Student: The target is CLIP-associating protein 1-like, from Neognathae birds: MEPAGMDYFCDQVQQKDVGRRMQVGQELLEYLSDPARSSDLEQDQQRLDKVIDELTGWVNSSNFKVALLGLDVLGAFVDRLSGRFKPYIGTVLLPLIDRMGDAKDQVREQAQNLILKLMDEAAPPM

The starting binder is an antibody Fv: VH: EVQLQQSGTVLARPGTSVKMSCKASGYKFSFSIIHWVKQRPGQGLEWIGSIYPFTGKTNYKQKFKGKAKLTAVTSASTAYMEVNSLTNEDSAVYYCTRMRLSSFGFYWGQGTLVTVSA VL: DIQMTQTTSSLSASLGDRVTIGCRASQDIDGLLNWYQQKPDGAVRLLIYYADFLRSGVPSRFSGSGSGTHFSLTISNLEQEDIGTYFCHQVYSSLYTFGSGTKLEIK

Computed backbone of the complex, before any changes:
């Protein structure tokens, strides 16, 4: 009962407070890094869809620390889901392209690196 | 689990070169920047440079341009650093590290000791 | 090059003390500053990221503060396991730089 699950994350990613987003993002990174802890990740596809949608809002945040964290967490979802992330590429691509024009070097670099990761996952396994 | 496993201790003569390795496991090597850090005995950490394995793009601290060369072989999940024209000032522990800007993806290799002596 | 200055090279303190370690950047770094602990055996761990966010699994007696060019790490209720060297690190520029480190000893 100790570890947080997707019902918790689906609720918490909707919070707008910067400090709360930073905490939730950290918790998501830890959760996604361990497949045993994140075994409930795909039990409810609507929750997964909602979490990824909300994270695009983080990437669009005017607070660049929230944007950087959103990029990190989306990257962790790509790592955890691998090919199963493909249905979400269309959802995340426009926010990522927008961030490639960001004034901050670190935001541009992180957005570029995530786009490259997504392109690799979209390629057919041949 | 994420690991960065570095090559073993090197004893080298002045004027020669050393090439050390950093083998990554537990994550997708190609899409995470690998950084290299120098630490002389009893001294602080000095950033050398970084490499993005997927593109091979490197960045170097100015004093290490031409002194250190960073490469990566993505099929082997291994990053390399070559340090040339060794002097006593190059005697140090060299670390490879994966440093994400936010928190969790921070991992640090065990270090490679390089000793340069006549 | 962004210079990172830790003016205190070493501190000696007693168990239970509150210590503060400072770090100054040569320019505004937008709070993109991390704090690391290096244990005597050489192992390094991240304590604080982005100036004041505590990494998961790091004891809450560690805290970070600061903005612009001045930053600090505070350790409250000092414990024996806190022996080590503490480094600040700017992640604002892709040309990373570290502070020179502050060694913490328990007397």
């Amino acid at each position: 009962m100790e570890p947080a699950g997707m019902d918790y994350f689906c609720d918490q990613v909707q919070q707008k407070d910067v400090g709360r987003r930073m905490q939730v993002g950290q918790e998501l990174l830890e959760y996604l890094s361990d497949p045993a802890r994140s075994s409930d990740l795909e039990q409810d596809q609507q929750r997964l869809d909602k979490v990824i949608d909300e994270l695009t809002g983080w990437v669009n945040s005017s607070n660049f620390k929230v944007a950087l964290l959103g990029l990190d967490v989306l990257g962790a979802f790509v790592d955890r889901l691998s090919g199963r992330f493909k249905p979400y590429i269309g959802t995340v691509l426009l926010p990522l392209i927008d961030r490639m024009g960001d004034a901050k070097d670190q935001v541009r670099e992180q957005a570029q690196n995530l786009i490259l990761k997504l392109m690799d996952e979209a390629a057919p396994p041949m | 689990e994420v690991q960065l496993q570095q090559s073993g201790t090197v004893l080298a003569r002045p004027g020669t070169s050393v090439k050390m390795s950093c083998k990554a496991s537990g994550y997708k090597f190609s899409f995470s920047i690998i950084h290299w850090v120098k630490q002389r005995p009893g001294q602080g950490l000095e950033w050398i440079g970084s490499i993005y394995p997927f593109t091979g793009k490197t960045n170097y601290k100015q004093k290490f341009k031409g002194k250190a060369k960073l490469t990566a072989v993505t099929s082997a999940s291994t990053a390399y650093m070559e340090v040339n024209s060794l002097t006593n000032e190059d005697s140090a522990v060299y670390y490879c590290t994966r440093m994400r800007l936010s928190s969790f993806g921070f991992y640090w290799g065990q270090g490679t000791l390089v000793t340069v002596s006549a | 090059d962004i210079q990172m200055t830790q003016t205190t090279s070493s501190l000696s303190a007693s168990l239970g003390d509150r210590v503060t370690i400072g770090c100054r950047a040569s320019q505004d770094i937008d709070g993109l500053l991390n704090w690391y602990q290096q244990k005597p055996d050489g192992a390094v761990r991240l304590l604080i990221y982005y100036a004041d966010f505590l990494r998961s699994g790091v004891p809450s007696r560690f805290s970070g503060s600061g903005s612009g060019t001045h930053f600090s790490l505070t350790i409250s209720n000092l414990e024996q396991e806190d022996i080590g060297t503490y480094f600040c690190h700017q992640v604002y520029s892709s040309l990373y730089t570290f502070g020179s480190g502050t060694k913490l000893e328990i007397k």

How does it sit?

Tutor: Against a mostly helical surface. Every structure here, and every verdict on whether binding rises, falls or holds, is computed rather than measured. H: and L: mark the binder's heavy and light chains, each numbered sequentially; unprefixed residues are the target's. The heavy chain's third loop reaches Gln26, Leu29, Asp72 and Gln106, its other loops cover Leu116, and the light chain meets Met22 and Phe64.

Student: H:Ser102 hydrogen-bonds to Asp72, and L:Phe53 packs against Met22. Could H:p.Ser102Arg with L:p.Phe53Thr tighten the hold?

Tutor: No, the predicted hold is far looser, with no reliable pose. Arginine may crowd serine's site, or threonine cover Met22 poorly.

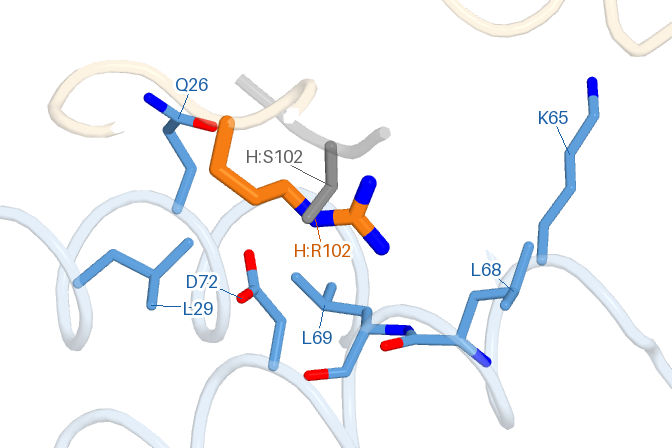
H:p.Ser102Arg near Asp72 and Leu69, with the old side chain gray, the new orange and target residues blue. These views use one predicted model apiece and draw its polar contacts as dashes; the description keeps to bonds found in a majority of the models.

Student: H:Ile33 grazes Glu109 and Asn113; L:Leu32 rests on Phe64. Characterise H:p.Ile33Asn with L:p.Leu32Phe.

Tutor: Neutral: predicted binding hardly changes. Asparagine hydrogen-bonds to Glu109, and phenylalanine adds Leu68, Lys104 and Gln106. Extra contacts need not bring a gain.

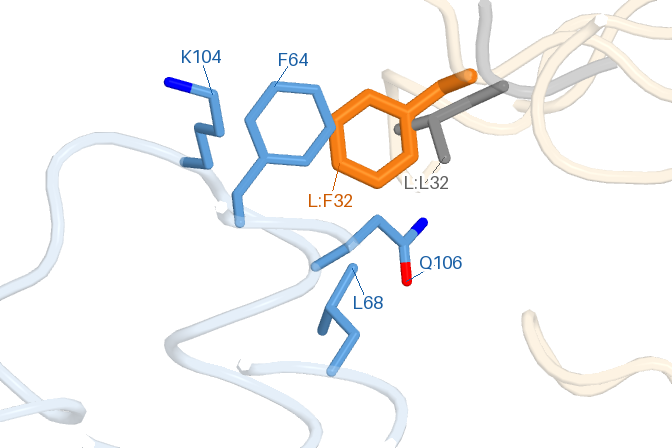
L:p.Leu32Phe beside Phe64, Leu68, Lys104 and Gln106.

Student: H:Ser103 hydrogen-bonds to Gln26; L:Tyr96 skims Gln106. Is complex formation favoured by H:p.Ser103Asp with L:p.Tyr96Phe?

Tutor: It is predicted to be disfavoured. Phenylalanine packs against Gln106, but aspartate finds no steady partner. A negative charge probably sits poorly near acidic Glu30 and Asp72.

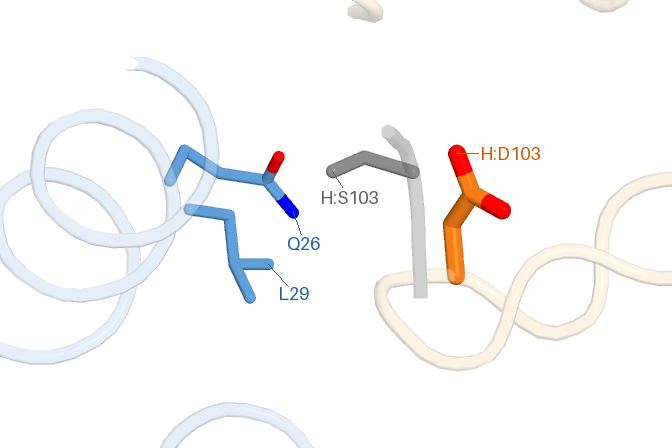
H:p.Ser103Asp with Gln26 and Leu29.

Student: L:Leu32 lies on Phe64, and framework L:Tyr49 brushes Met22 and Gln26. Does L:p.Leu32Pro with L:p.Tyr49Leu reduce affinity?

Tutor: Yes, predicted affinity falls. Proline keeps Phe64, while leucine loses touch with the target. Shorter reach or a constrained loop could be responsible.

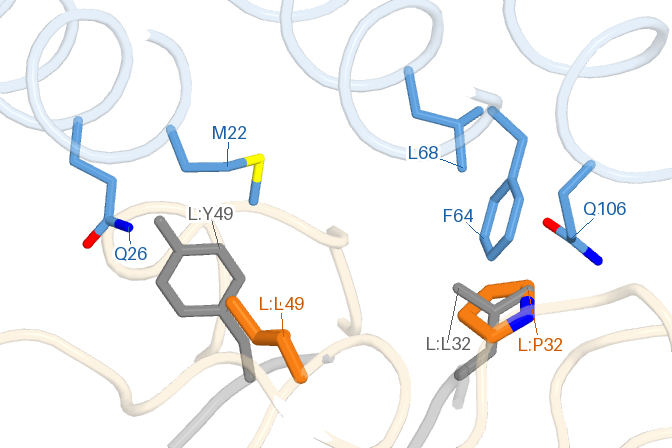
L:p.Leu32Pro and L:p.Tyr49Leu with Met22, Gln26 and Phe64.

Student: L:Asp30 touches Phe64 and forms a salt bridge with Lys104. Could L:p.Asp30Trp tighten the hold, alongside H:p.Ser103Arg at the Gln26 hydrogen bond?

Tutor: No, the modelled hold is much looser, and no trustworthy pose emerges. Both add bulk, and tryptophan cannot form that salt bridge; either might be costly.

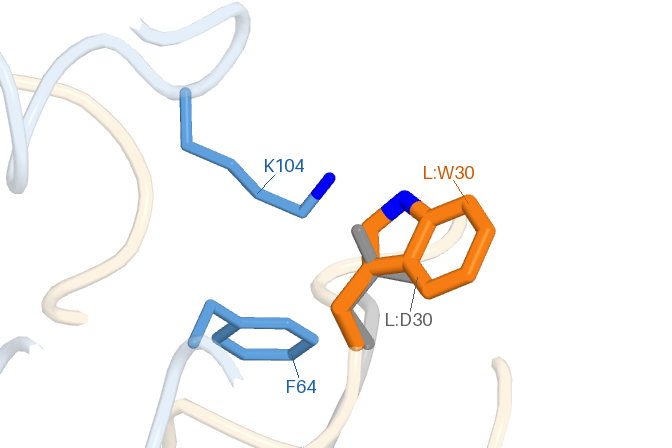
L:p.Asp30Trp beside Phe64 and Lys104.

Student: Characterise H:p.Ile33Asn, at the fringe by Glu109 and Asn113, with H:p.Ser103Pro, replacing the serine bonded to Gln26.

Tutor: Favourable: predicted binding improves, and this mutant becomes the running best. Asparagine still only grazes the target, proline packs against Gln26, and H:Lys28 gains a hydrogen bond to Ser82. Proline may steady the loop, though its share is not isolated.

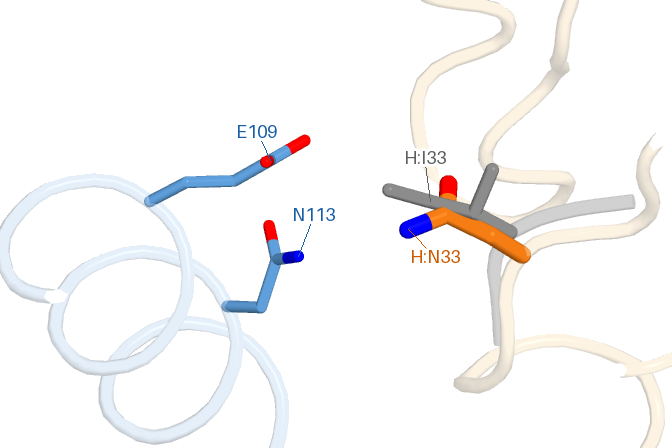
H:p.Ile33Asn near Glu109 and Asn113.

Student: H:Arg100 now pairs with Asp72 but lies near positive Lys117; L:Tyr92 skims Gln106. Do H:p.Arg100Ile and L:p.Tyr92Leu favour the complex?

Tutor: Predicted formation is essentially unaffected. Isoleucine only brushes Asp72, and leucine packs against Lys104. Losing repulsion perhaps offsets losing the salt bridge.

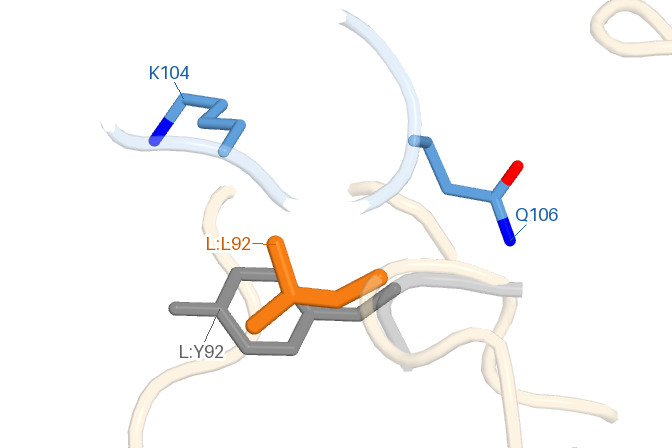
L:p.Tyr92Leu with Lys104 and Gln106.

Student: Does H:p.Arg100Lys, at that Asp72 bridge, reduce affinity together with H:p.Leu101Thr, where leucine contacts Gln106 and Gln110?

Tutor: No, computed affinity stays about level. Lysine keeps the bridge and threonine keeps Gln106, which may suffice despite losing Gln110.

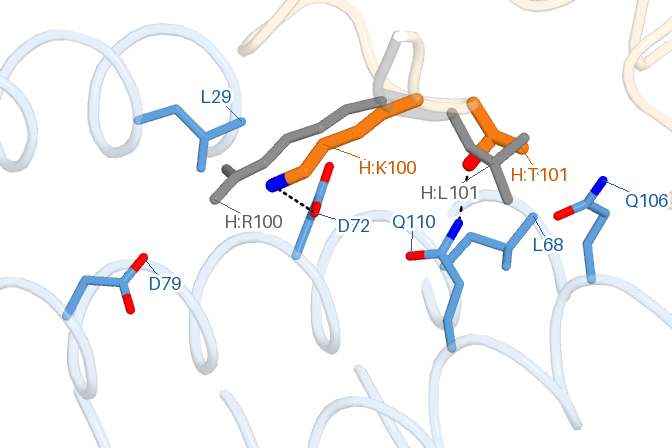
H:p.Arg100Lys and H:p.Leu101Thr with Asp72, Gln106 and Gln110.

Student: H:Tyr52 packs against Asn113 and hydrogen-bonds to its backbone; L:Val91's backbone bonds to Gln106. Could H:p.Tyr52His with L:p.Val91Gln tighten the hold?

Tutor: No, the predicted hold stays similar. Histidine offers another ring and hydrogen-bonds to Asn113. The Gln106 bond survives, presumably because it uses the binder's backbone.

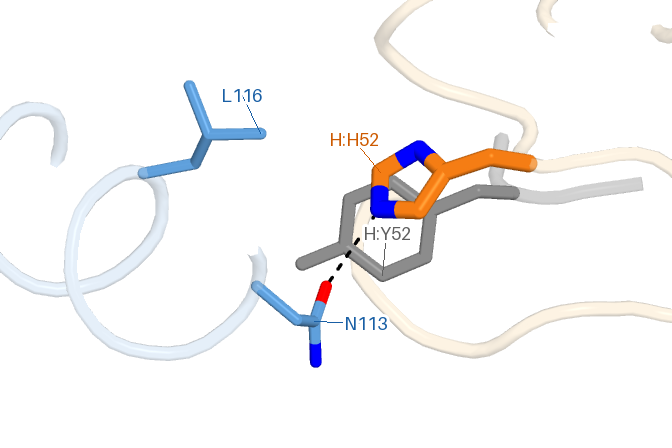
H:p.Tyr52His beside Asn113 and Leu116.

Student: H:Lys28 touches Asp79, hydrogen-bonds to Ser82 and pairs with Glu121. Characterise H:p.Lys28Tyr with H:p.Tyr52Asn, which replaces the ring on Asn113.

Tutor: Unfavourable: predicted binding suffers. The pose shifts, tyrosine only skims Ser33 and Asp79, and asparagine makes no steady contact. Losing a positive charge at an acidic patch, or the ring, could explain it.

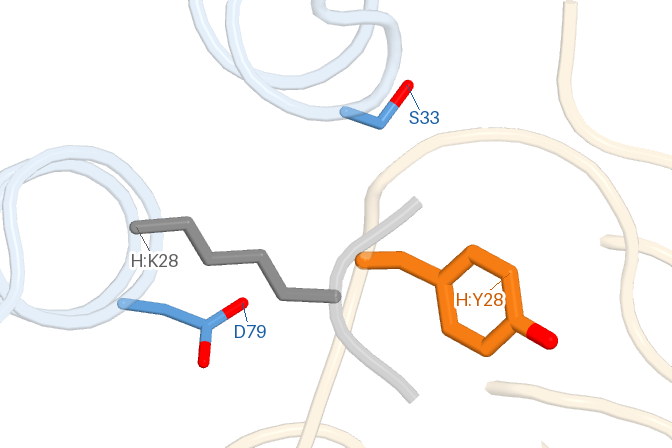
H:p.Lys28Tyr near Ser33 and Asp79, with the old binder laid onto the new pose.

Student: H:Phe31 covers Lys117 and Asp120; L:Tyr50 covers Met22, Lys65 and Leu68. Do H:p.Phe31Leu and L:p.Tyr50Trp favour the complex?

Tutor: They disfavour it in the prediction. Tryptophan retains tyrosine's contacts, but leucine keeps only Lys117, suggesting that a broad ring suits H:31.

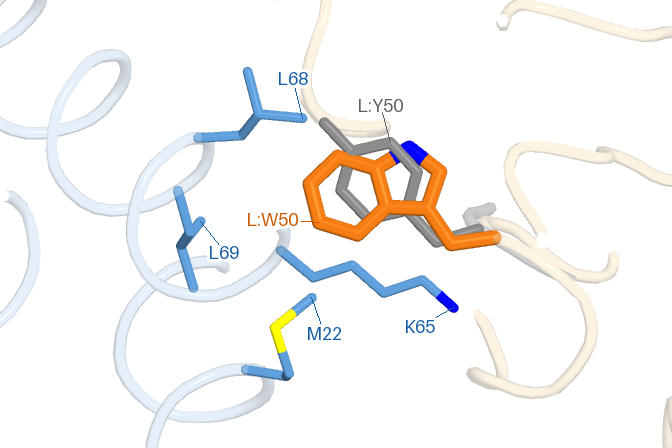
L:p.Tyr50Trp with Met22, Lys65 and Leu68.

Student: Does H:p.Tyr52Phe with H:p.Arg100Gly reduce affinity? The old residues bond to Asn113 and Asp72 respectively.

Tutor: No, predicted affinity rises, giving a new running best. Phenylalanine packs against Asn113 and Leu116; glycine has no steady contact. The ring may suit this partly nonpolar surface, and glycine may ease the loop. Removing repulsion alone seems insufficient, since the isoleucine mutant does that too.

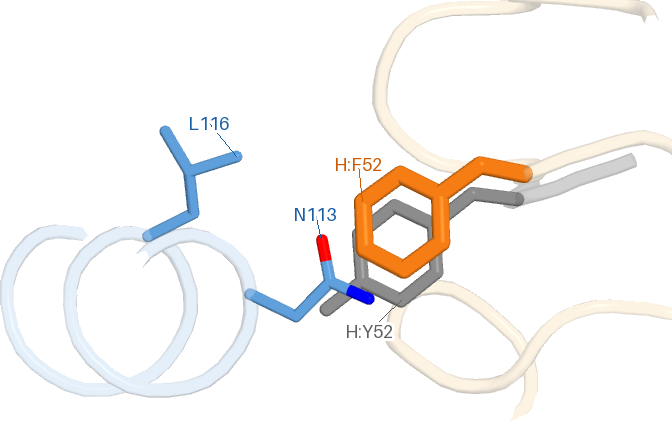
H:p.Tyr52Phe beside Asn113 and Leu116.

Student: H:Phe104 rests on Leu29; L:Ser56 hydrogen-bonds to Gln26 and Glu30. Could H:p.Phe104Leu with L:p.Ser56Asn tighten the hold?

Tutor: Yes, the predicted hold is tighter, and both join the running best. Leucine touches Leu29 and Glu30, while asparagine bonds to Gln23, Gln26 and Glu30. An amide, both donor and acceptor, plausibly suits this polar helix face, though leucine may contribute too.

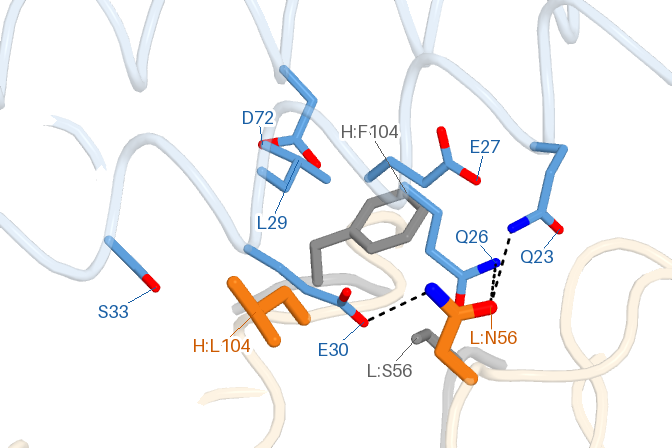
L:p.Ser56Asn and H:p.Phe104Leu with Gln23, Gln26, Leu29 and Glu30.

Student: H:Phe52 lies on Asn113, and H:Pro103 now nestles against Gln26, Leu29 and Leu69. Characterise H:p.Phe52Gln with H:p.Pro103Arg.

Tutor: Strongly unfavourable for predicted binding. Glutamine hydrogen-bonds to Asn113 and arginine pairs with Glu30, but those bonds apparently cannot replace the lost packing.

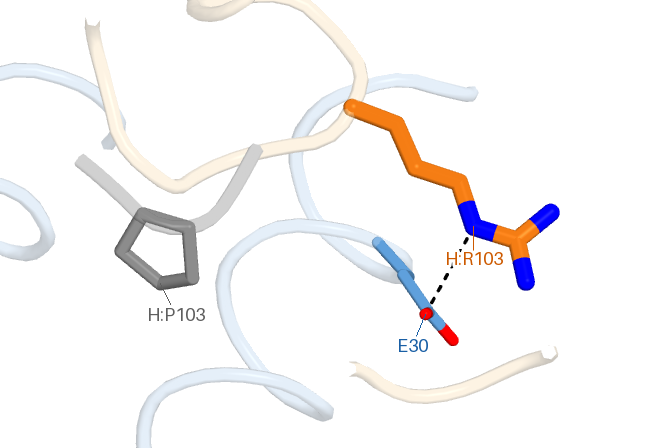
H:p.Pro103Arg with Glu30, the old binder laid onto the new pose.

Student: H:Phe31 spans Leu116, Lys117 and Asp120. Is the complex favoured by H:p.Phe31Val with H:p.Pro103Phe, at proline's site on Gln26, Leu29 and Leu69?

Tutor: It is disfavoured, by prediction. Valine keeps only Lys117, and phenylalanine only Gln26. One seems too small, the other ill-shaped for its niche.

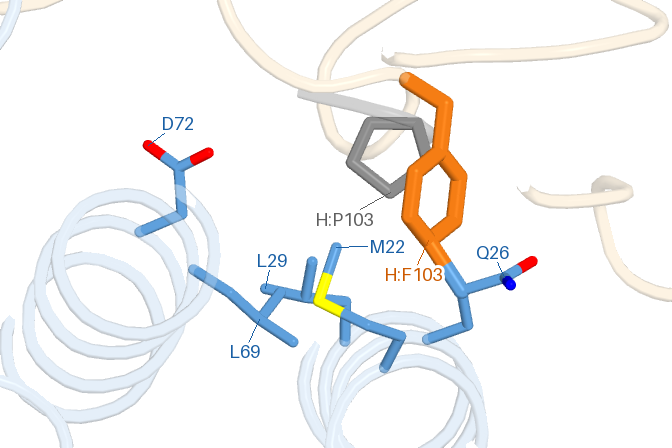
H:p.Pro103Phe with Gln26, Leu29 and Leu69.

Student: H:Thr55 grazes Leu116, and L:Phe53 lies on Met22. Does H:p.Thr55Trp with L:p.Phe53Leu reduce affinity?

Tutor: Yes, predicted affinity drops sharply. Tryptophan packs against Leu116 and leucine still meets Met22, so the contacts leave a loss this large unexplained.

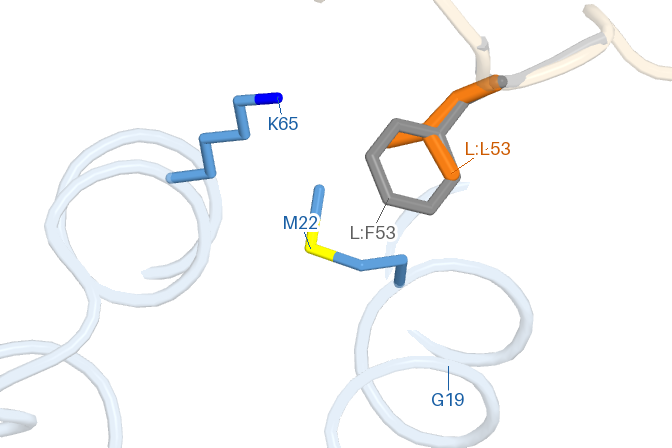
L:p.Phe53Leu with Gly19, Met22 and Lys65.

Student: Could H:p.Pro103Thr with L:p.Phe53Thr tighten the hold? They replace proline against Gln26, Leu29 and Leu69, and the ring on Met22.

Tutor: No, the modelled hold loosens. The heavy-chain threonine only brushes Gln26 and Glu30, the light-chain one Met22 and Gln26. Weaker nonpolar packing is the likely reason.

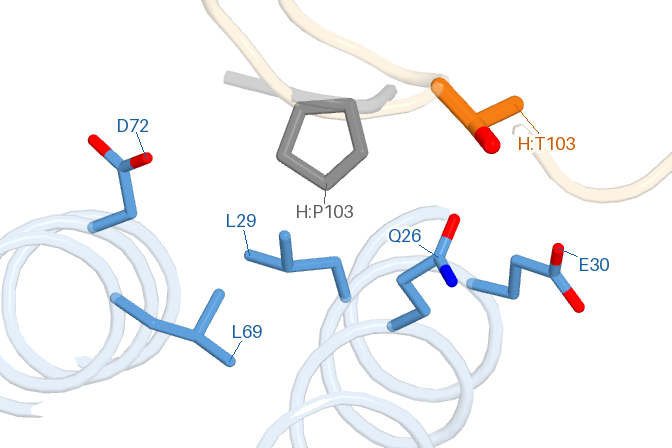
H:p.Pro103Thr with Gln26, Leu29, Glu30 and Leu69.

Student: Which design comes out best?

Tutor: The one carrying H:p.Ile33Asn, H:p.Tyr52Phe, H:p.Arg100Gly, H:p.Ser103Pro, H:p.Phe104Leu and L:p.Ser56Asn. It is predicted to bind far better than the start, with a confidently modelled interface: VH: EVQLQQSGTVLARPGTSVKMSCKASGYKFSFSNIHWVKQRPGQGLEWIGSIFPFTGKTNYKQKFKGKAKLTAVTSASTAYMEVNSLTNEDSAVYYCTRMGLSPLGFYWGQGTLVTVSA VL: DIQMTQTTSSLSASLGDRVTIGCRASQDIDGLLNWYQQKPDGAVRLLIYYADFLRNGVPSRFSGSGSGTHFSLTISNLEQEDIGTYFCHQVYSSLYTFGSGTKLEIK

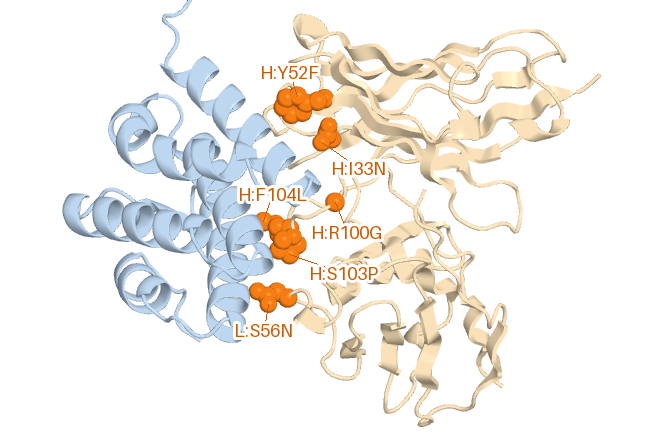
The final complex, target pale blue and binder pale orange, with side chains differing from the start as orange spheres.

Student: What does this target want from a binder?

Tutor: Mutations come in pairs, so individual roles are inferences. The predictions favour compact residues in the heavy chain's third loop: glycine at H:100, serine at H:102 for Asp72, proline at H:103 against Gln26, Leu29 and Leu69, and leucine at H:104 by Leu29.

They favour aromatic rings at H:31 over Leu116 and Lys117, at H:52 on Asn113, and at L:50 and L:53 on Met22. Around these, they favour matched polar partners: H:Lys28 for Glu121, L:Asp30 for Lys104, and L:Asn56 for Gln23, Gln26 and Glu30.

They argue against bulk or charge at H:103, arginine at H:102, and giving up the rings at H:31, H:52 or L:53, even when a new hydrogen bond or salt bridge appears in exchange.